Target, a bacterial putative pre-16S rRNA nuclease: MAKIIGLDLGSKTCGIAISDALQMIARALTTVRFESDDYEACLQEVLKILQEQKVKEVVLGLPKHMNGDIGVRGQISIDFSKMLEEHGIQVKLWDERLTTVSAERLLIQGDVSRKKRKKIIDQMAAVQILQSYLDHKGGGF

Starting design, a 77-residue minibinder: QKYRNYSRQEVRDLKAIAMKAQHIMMEPDEGEKEADLRIVRRMLRRLGVPDRAFRAIRRAVERGDEERLVDLFVGIL

Predicted structure:
Amino acid sequence: MAKIIGLDLGSKTCGIAISDALQMIARALTTVRFESDDYEACLQEVLKILQEQKVKEVVLGLPKHMNGDIGVRGQISIDFSKMLEEHGIQVKLWDERLTTVSAERLLIQGDVSRKKRKKIIDQMAAVQILQSYLDHKGGGF
Amino acid sequence: QKYRNYSRQEVRDLKAIAMKAQHIMMEPDEGEKEADLRIVRRMLRRLGVPDRAFRAIRRAVERGDEERLVDLFVGIL
Repeated sequence: MAKIIGLDLGSKTCGIAISDALQMIARALTTVRFESDDYEACLQEVLKILQEQKVKEVVLGLPKHMNGDIGVRGQISIDFSKMLEEHGIQVKLWDERLTTVSAERLLIQGDVSRKKRKKIIDQMAAVQILQSYLDHKGGGF
Repeated sequence: QKYRNYSRQEVRDLKAIAMKAQHIMMEPDEGEKEADLRIVRRMLRRLGVPDRAFRAIRRAVERGDEERLVDLFVGIL
């Protein structure tokens, strides 16, 4: 199977995760940094990475308000997905509210402190987005 | 190298342990890294993963070899 890349798009950074060839486990790949809100520069770096990794499928985190509304940051992600699609990339927008539950539960079971759990989850956001998608695609709950 | 037939929950647990191991790679404090690796060892033992597999995982963490680390966990699944 082909590898899949996950993206955590921020205003100054884009976290990038990649799957294994069997699409079972996500890992961190790199973080792209760019001038604030310069999404064209971000796009060019992401496209370069996609070409290097021979990846044509992307999972992009979609931030939503708790009531399900798409805010400004969600619209930025939607617009970025369209920019990627214009370059022949298959994009799946993935609700970020679905990404934290399984990892946090296991970290609690492993006796990891609340502060450390939050740090791990925040620093691994692209990995969590991609892993959540892989788990859902592979059979879900 | 499947060590037993894992339930769906145990598969999710193994994947979350892989995520923790990746985070340990980014830990700059060697004492905290060692403490976190002891937690990983305990969690893997509960899932029937032998110490030789843990030692391979520890080596990948210590070398910063993310691709090897993931391959080791894929082999467990």

The site joined a strand and loop region of the target, around M24, I25 and R27, to a helical surface that included L106, I120 and M124. Binder helix 1 spanned both parts, with helix 4 near target I25 and helix 2 near target L106 and K116. All structures and binding outcomes described here were computed by a prediction model, not measured. Each design mutated the template, meaning the best binder up to that point, which was initially the starting design.

## Design 1: E67Q and F73W

On first assessment, E67Q with F73W was predicted to hurt binding severely. In binder helix 4, E67 had formed a salt bridge with target K3, and F73 had packed against target I25. Glutamine removed the charge and tryptophan added bulk. Either could have been responsible, and the model could not place the variant reliably.

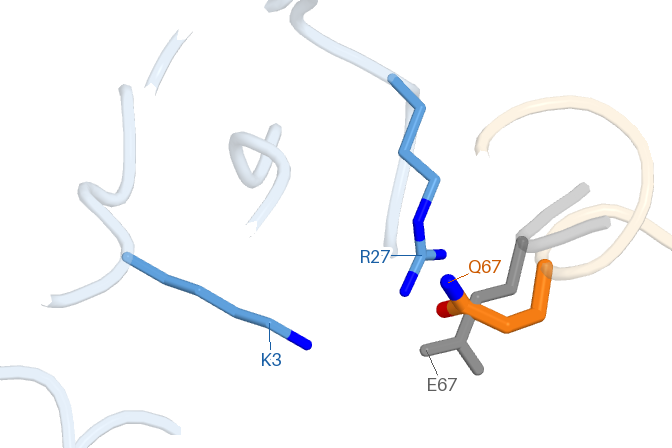
E67Q near target K3 and R27, with the variant overlaid on the earlier pose, the old side chain in gray, the new one in orange and target residues in blue. In every panel, a dashed line is a polar contact in that particular model; the text goes by what most predictions agree on, which may be fewer bonds.

## Design 2: F73Y

Engineered into the template, F73Y loosened predicted binding. The mutation added only a hydroxyl to the ring that had rested on target I25. No dependable pose emerged, but a polar group may have been poorly tolerated in this hydrophobic contact.

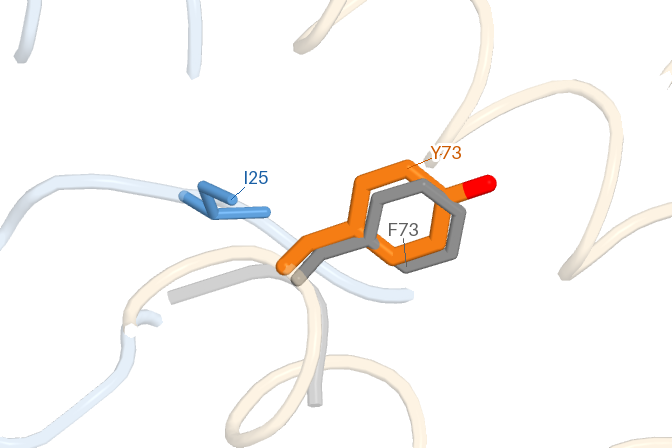
F73Y beside target I25.

## Design 3: A16Y

With A16Y, binding was expected to be compromised. Both residues contacted target L106 from binder helix 1, so the contacts did not explain the decline. The large ring gained no new partner and may have crowded a close approach that suited alanine.

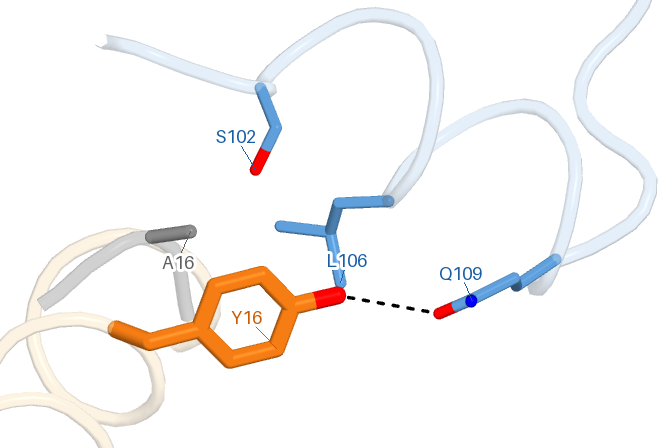
A16Y with target S102, L106 and Q109.

## Design 4: V70Y

The next mutation, V70Y, greatly harmed computed binding. V70 in binder helix 4 had sat against target I25 and R27, whereas the variant's placement was uncertain. The space probably suited a compact branched side chain better than a long aromatic one.

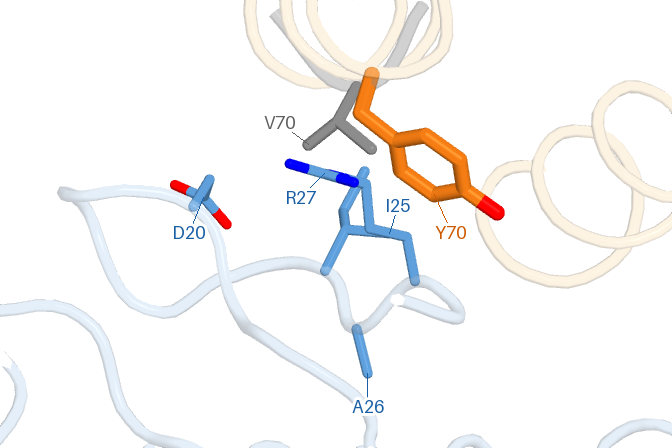
V70Y with target D20, I25, A26 and R27.

## Design 5: K15R and L77F

With K15R and L77F in place, the target was predicted to be held more weakly. Binder K15 had hydrogen-bonded to the backbone of target M24, touched Q131 and formed a salt bridge with D135. L77, at the binder's C-terminus, had covered target M24 and I25. Both mutations kept the general chemistry while enlarging the side chain, which suggested a problem of shape, though no reliable pose was available to show where.

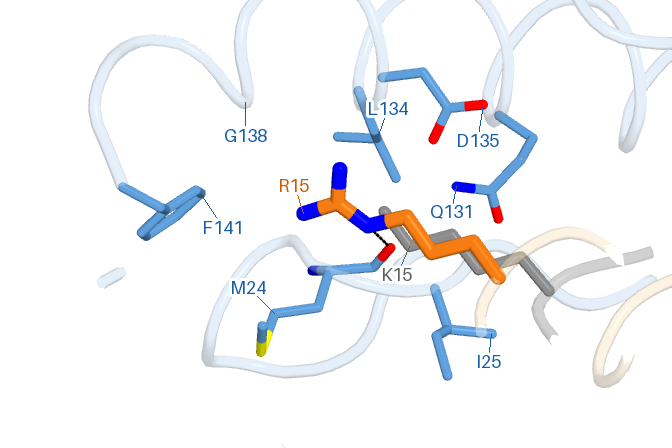
K15R with target M24, Q131 and D135.

## Design 6: Q22M and E67Q

Q22M with E67Q appeared in the model to damage binding badly, leaving the pose unresolved. The amide of binder Q22 had hydrogen-bonded to the backbone of target A26 and A28, while the side chain lay against R27 and M124. Methionine could not supply those bonds, but the simultaneous loss of the binder's charge opposite target K3 left the cause ambiguous.

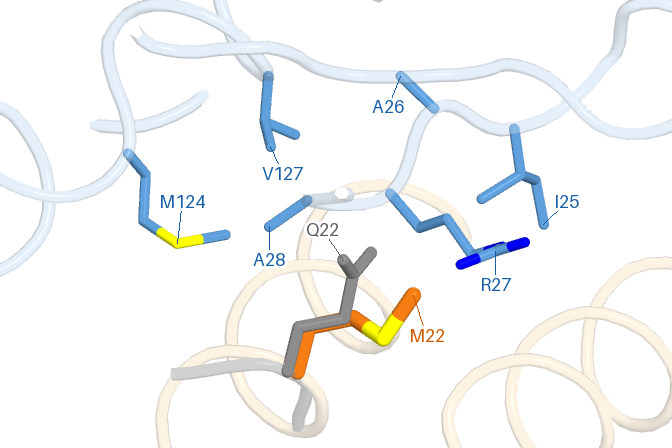
Q22M, overlaid on the earlier pose, with target A26, R27, A28 and M124.

## Design 7: Q9K and M19K

Introduced together, Q9K and M19K sharply loosened predicted binding. In binder helix 1, Q9 had only grazed target R105, whereas M19 had nestled against target M124, V127 and Q128. The variant had no trustworthy pose. A charge in that largely nonpolar patch was the likelier cause, although M19K was not tested alone.

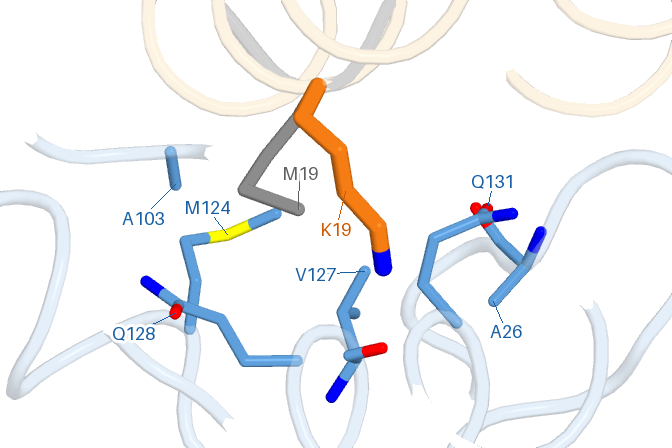
M19K, overlaid on the earlier pose, with target M124, V127 and Q128.

## Design 8: K15I and I17R

With K15I and I17R, binding was expected to be heavily compromised, and the binder could not be positioned with confidence. Isoleucine could replace neither the hydrogen bond from K15 to target M24 nor its salt bridge to target D135. Arginine put a charge where binder I17 had brushed the hydrophobic target L106. Either change may have contributed.

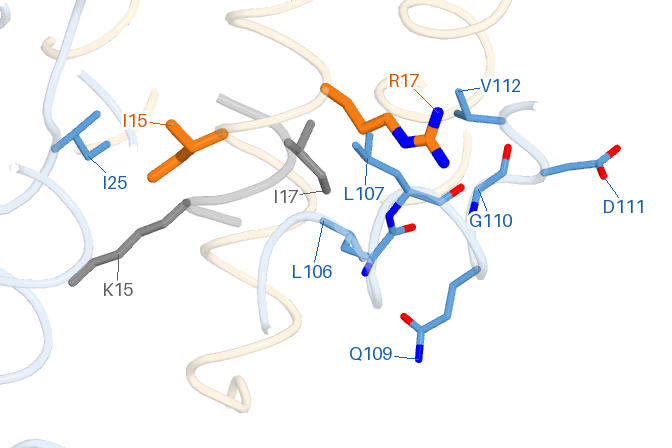
K15I and I17R, overlaid on the earlier pose, with target I25, L106 and L107.

## Design 9: M19L and V74H

The next pair, M19L and V74H, substantially harmed modelled binding and gave no settled pose. Leucine stayed hydrophobic but lacked methionine's reach and flexibility toward target M124, V127 and Q128. Histidine brought a polar ring into binder helix 4, where V74 had met target D20, M24 and I25. Their effects could not be separated.

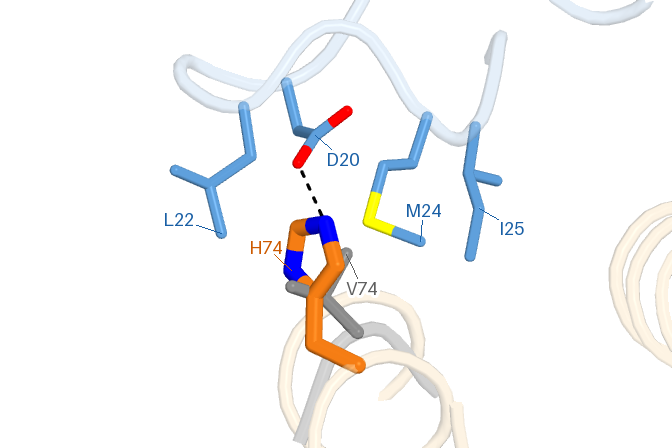
V74H with target D20, L22, M24 and I25.

## Design 10: V74F

With V74F alone, the target was predicted to be held far more weakly. The pose was again uncertain, even though phenylalanine preserved valine's nonpolar character. This suggested limited room beside target D20, M24 and I25, a reading also consistent with the histidine variant.

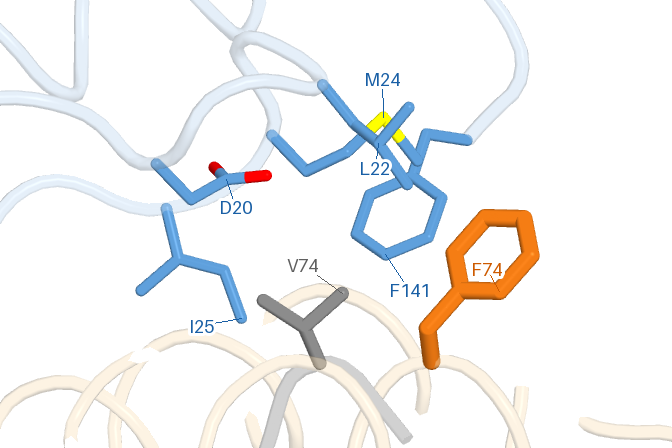
V74F with target D20, M24 and I25.

## Design 11: A18S and H23Y

A18S with H23Y was computed to help binding, and this design became the template. Binder S18 touched target I25 as alanine had. H23 had contacted target I120 and hydrogen-bonded to Q123, whereas Y23 lay against both I120 and M124 and hydrogen-bonded to Q128. Binder M26 also gained contact with target Q123, and binder E67 with target R27. The larger ring plausibly covered the hydrophobic surface better, but neither mutation was isolated.

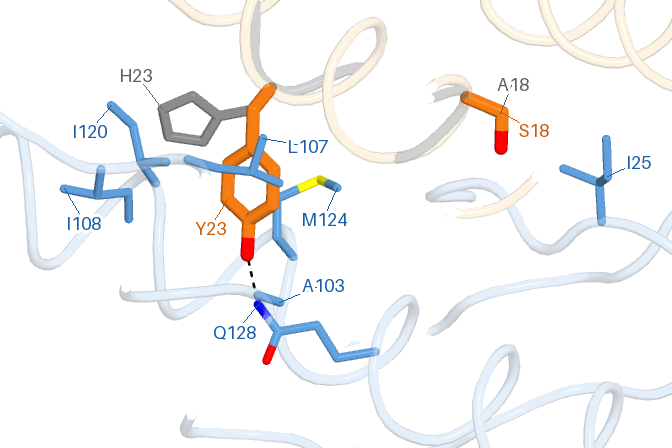
H23Y and A18S, with the old binder overlaid on the new pose, near target I25, I120, M124 and Q128.

## Design 12: Q22E and F73W

Built into the new template, Q22E and F73W greatly loosened predicted binding. Binder E22 still touched target R27 and M124 but lost the hydrogen bond to the A26 backbone, perhaps because a carboxylate cannot donate one as an amide can. Binder W73 remained on target I25. Binder E66 gained contact with target R27, while binder M26, E67 and V74 lost theirs with target Q123, R27 and I25, respectively. Either mutation could have disturbed the fit.

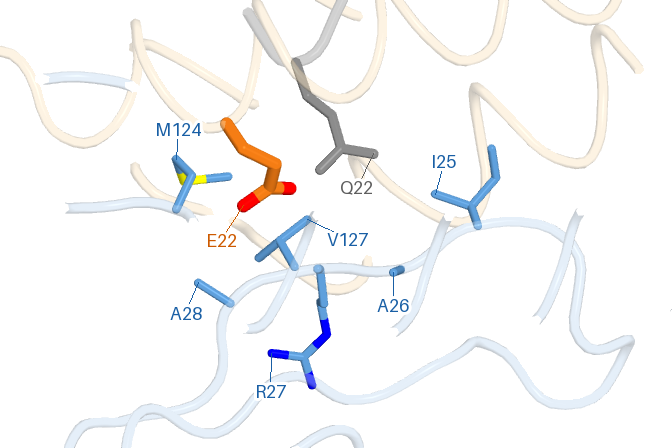
Q22E with target A26, R27, A28 and M124.

## Design 13: Q9R and E66G

With Q9R and E66G, binding was expected to be greatly improved, and both were carried into the template. Binder position 9 had no persistent target contact before or after, and position 66 in helix 4 only skimmed target R27 in both forms. Binder E67 regained its salt bridge to target K3. Removing the neighboring glutamate may have helped it do so, but the contacts did not account for so large a gain.

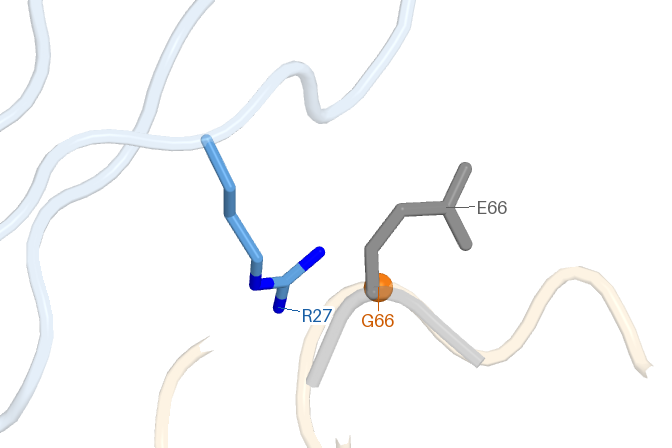
E66G beside target R27.

## Design 14: K20F

The next mutation, K20F, helped predicted binding and joined the template. K20 in binder helix 1 had lacked a consistent target partner, whereas F20 packed against target L107 and I120. The ring probably put a previously unused hydrophobic patch to work. Binder R9, D13 and K15 gained contacts with target R105, L106 and Q131, respectively, while binder S18, E67 and V74 lost theirs with target I25, R27 and M24.

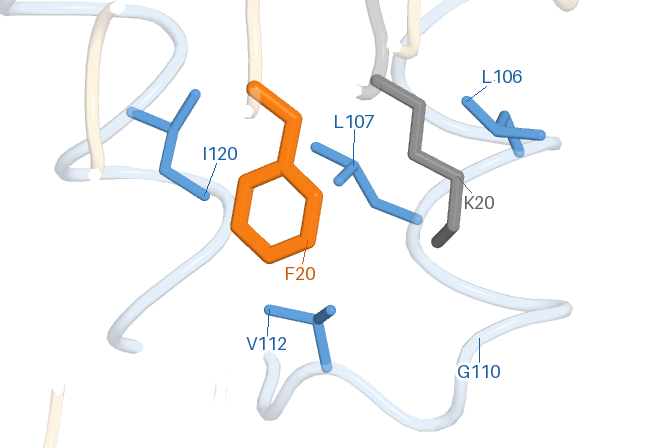
K20F with target L106, L107, V112 and I120.

## Design 15: M43F

With M43F, the target was predicted to be held about equally tightly, and the template was kept. M43 in binder helix 2 had touched target L106, and F43 reached Q109 and G110 as well. Binder I39 lost its own contact with target G110, so the ring may partly have taken over a neighbor's role. New contacts from binder E27 to target K116, a salt bridge, and from binder E67 to target R27 brought no evident net benefit.

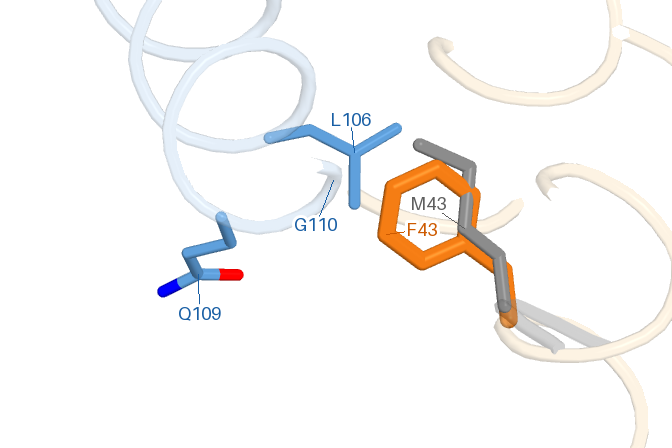
M43F with target L106, Q109 and G110.

## Design 16: R9E

R9E appeared neutral for modelled binding and was not adopted. Binder R9 had lain against target R105 despite their like charges. Glutamate removed that repulsion but made only marginal contact and no salt bridge, while binder V74 regained contact with target M24. Charge at this peripheral position seemed to matter little.

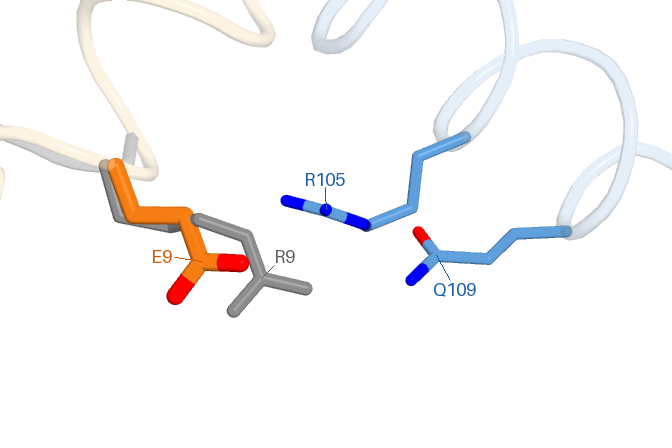
R9E with target R105 and Q109.

## Final design and target preferences

Design 14 was the best overall. It carried Q9R, A18S, K20F, H23Y and E66G, had a confidently modelled interface, and was predicted to bind far better than the starting design.

Final sequence: QKYRNYSRREVRDLKAISMFAQYIMMEPDEGEKEADLRIVRRMLRRLGVPDRAFRAIRRAVERGDGERLVDLFVGIL

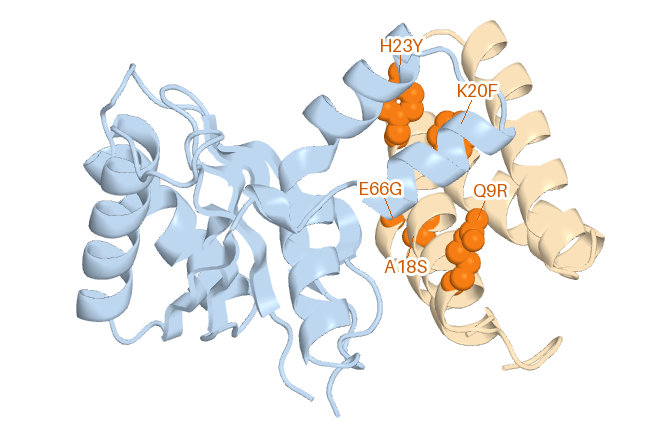
The final complex, with the target in pale blue, the binder in pale orange and side chains that differ from the start as orange spheres.

The predictions favored a hydrophobic face on binder helix 1: a small A16 against target A103 and L106, M19 against target M124, V127 and Q128, and aromatic rings at 20 and 23 over target L107, I120 and M124. F20 was the only gain shown by a single mutation. Y23 no longer hydrogen-bonded to target Q128 in the final complex, so packing seemed its more durable contribution.

The favored polar anchors were binder K15 to target D135 and the M24 backbone, binder Q22 to the target A26 and A28 backbone, and binder E67 to target K3. Every design that changed one fared worse, though always alongside a second mutation. Binder E32 and D36 added salt bridges to target K116.

Around target I25, the predictions favored compact valines at binder positions 70 and 74, with F73 and L77 left unchanged. They disfavored aromatic bulk at 16, 70 and 74 and a hydroxyl on the ring at 73, while a ring at 43 or a charge reversal at 9 made little difference.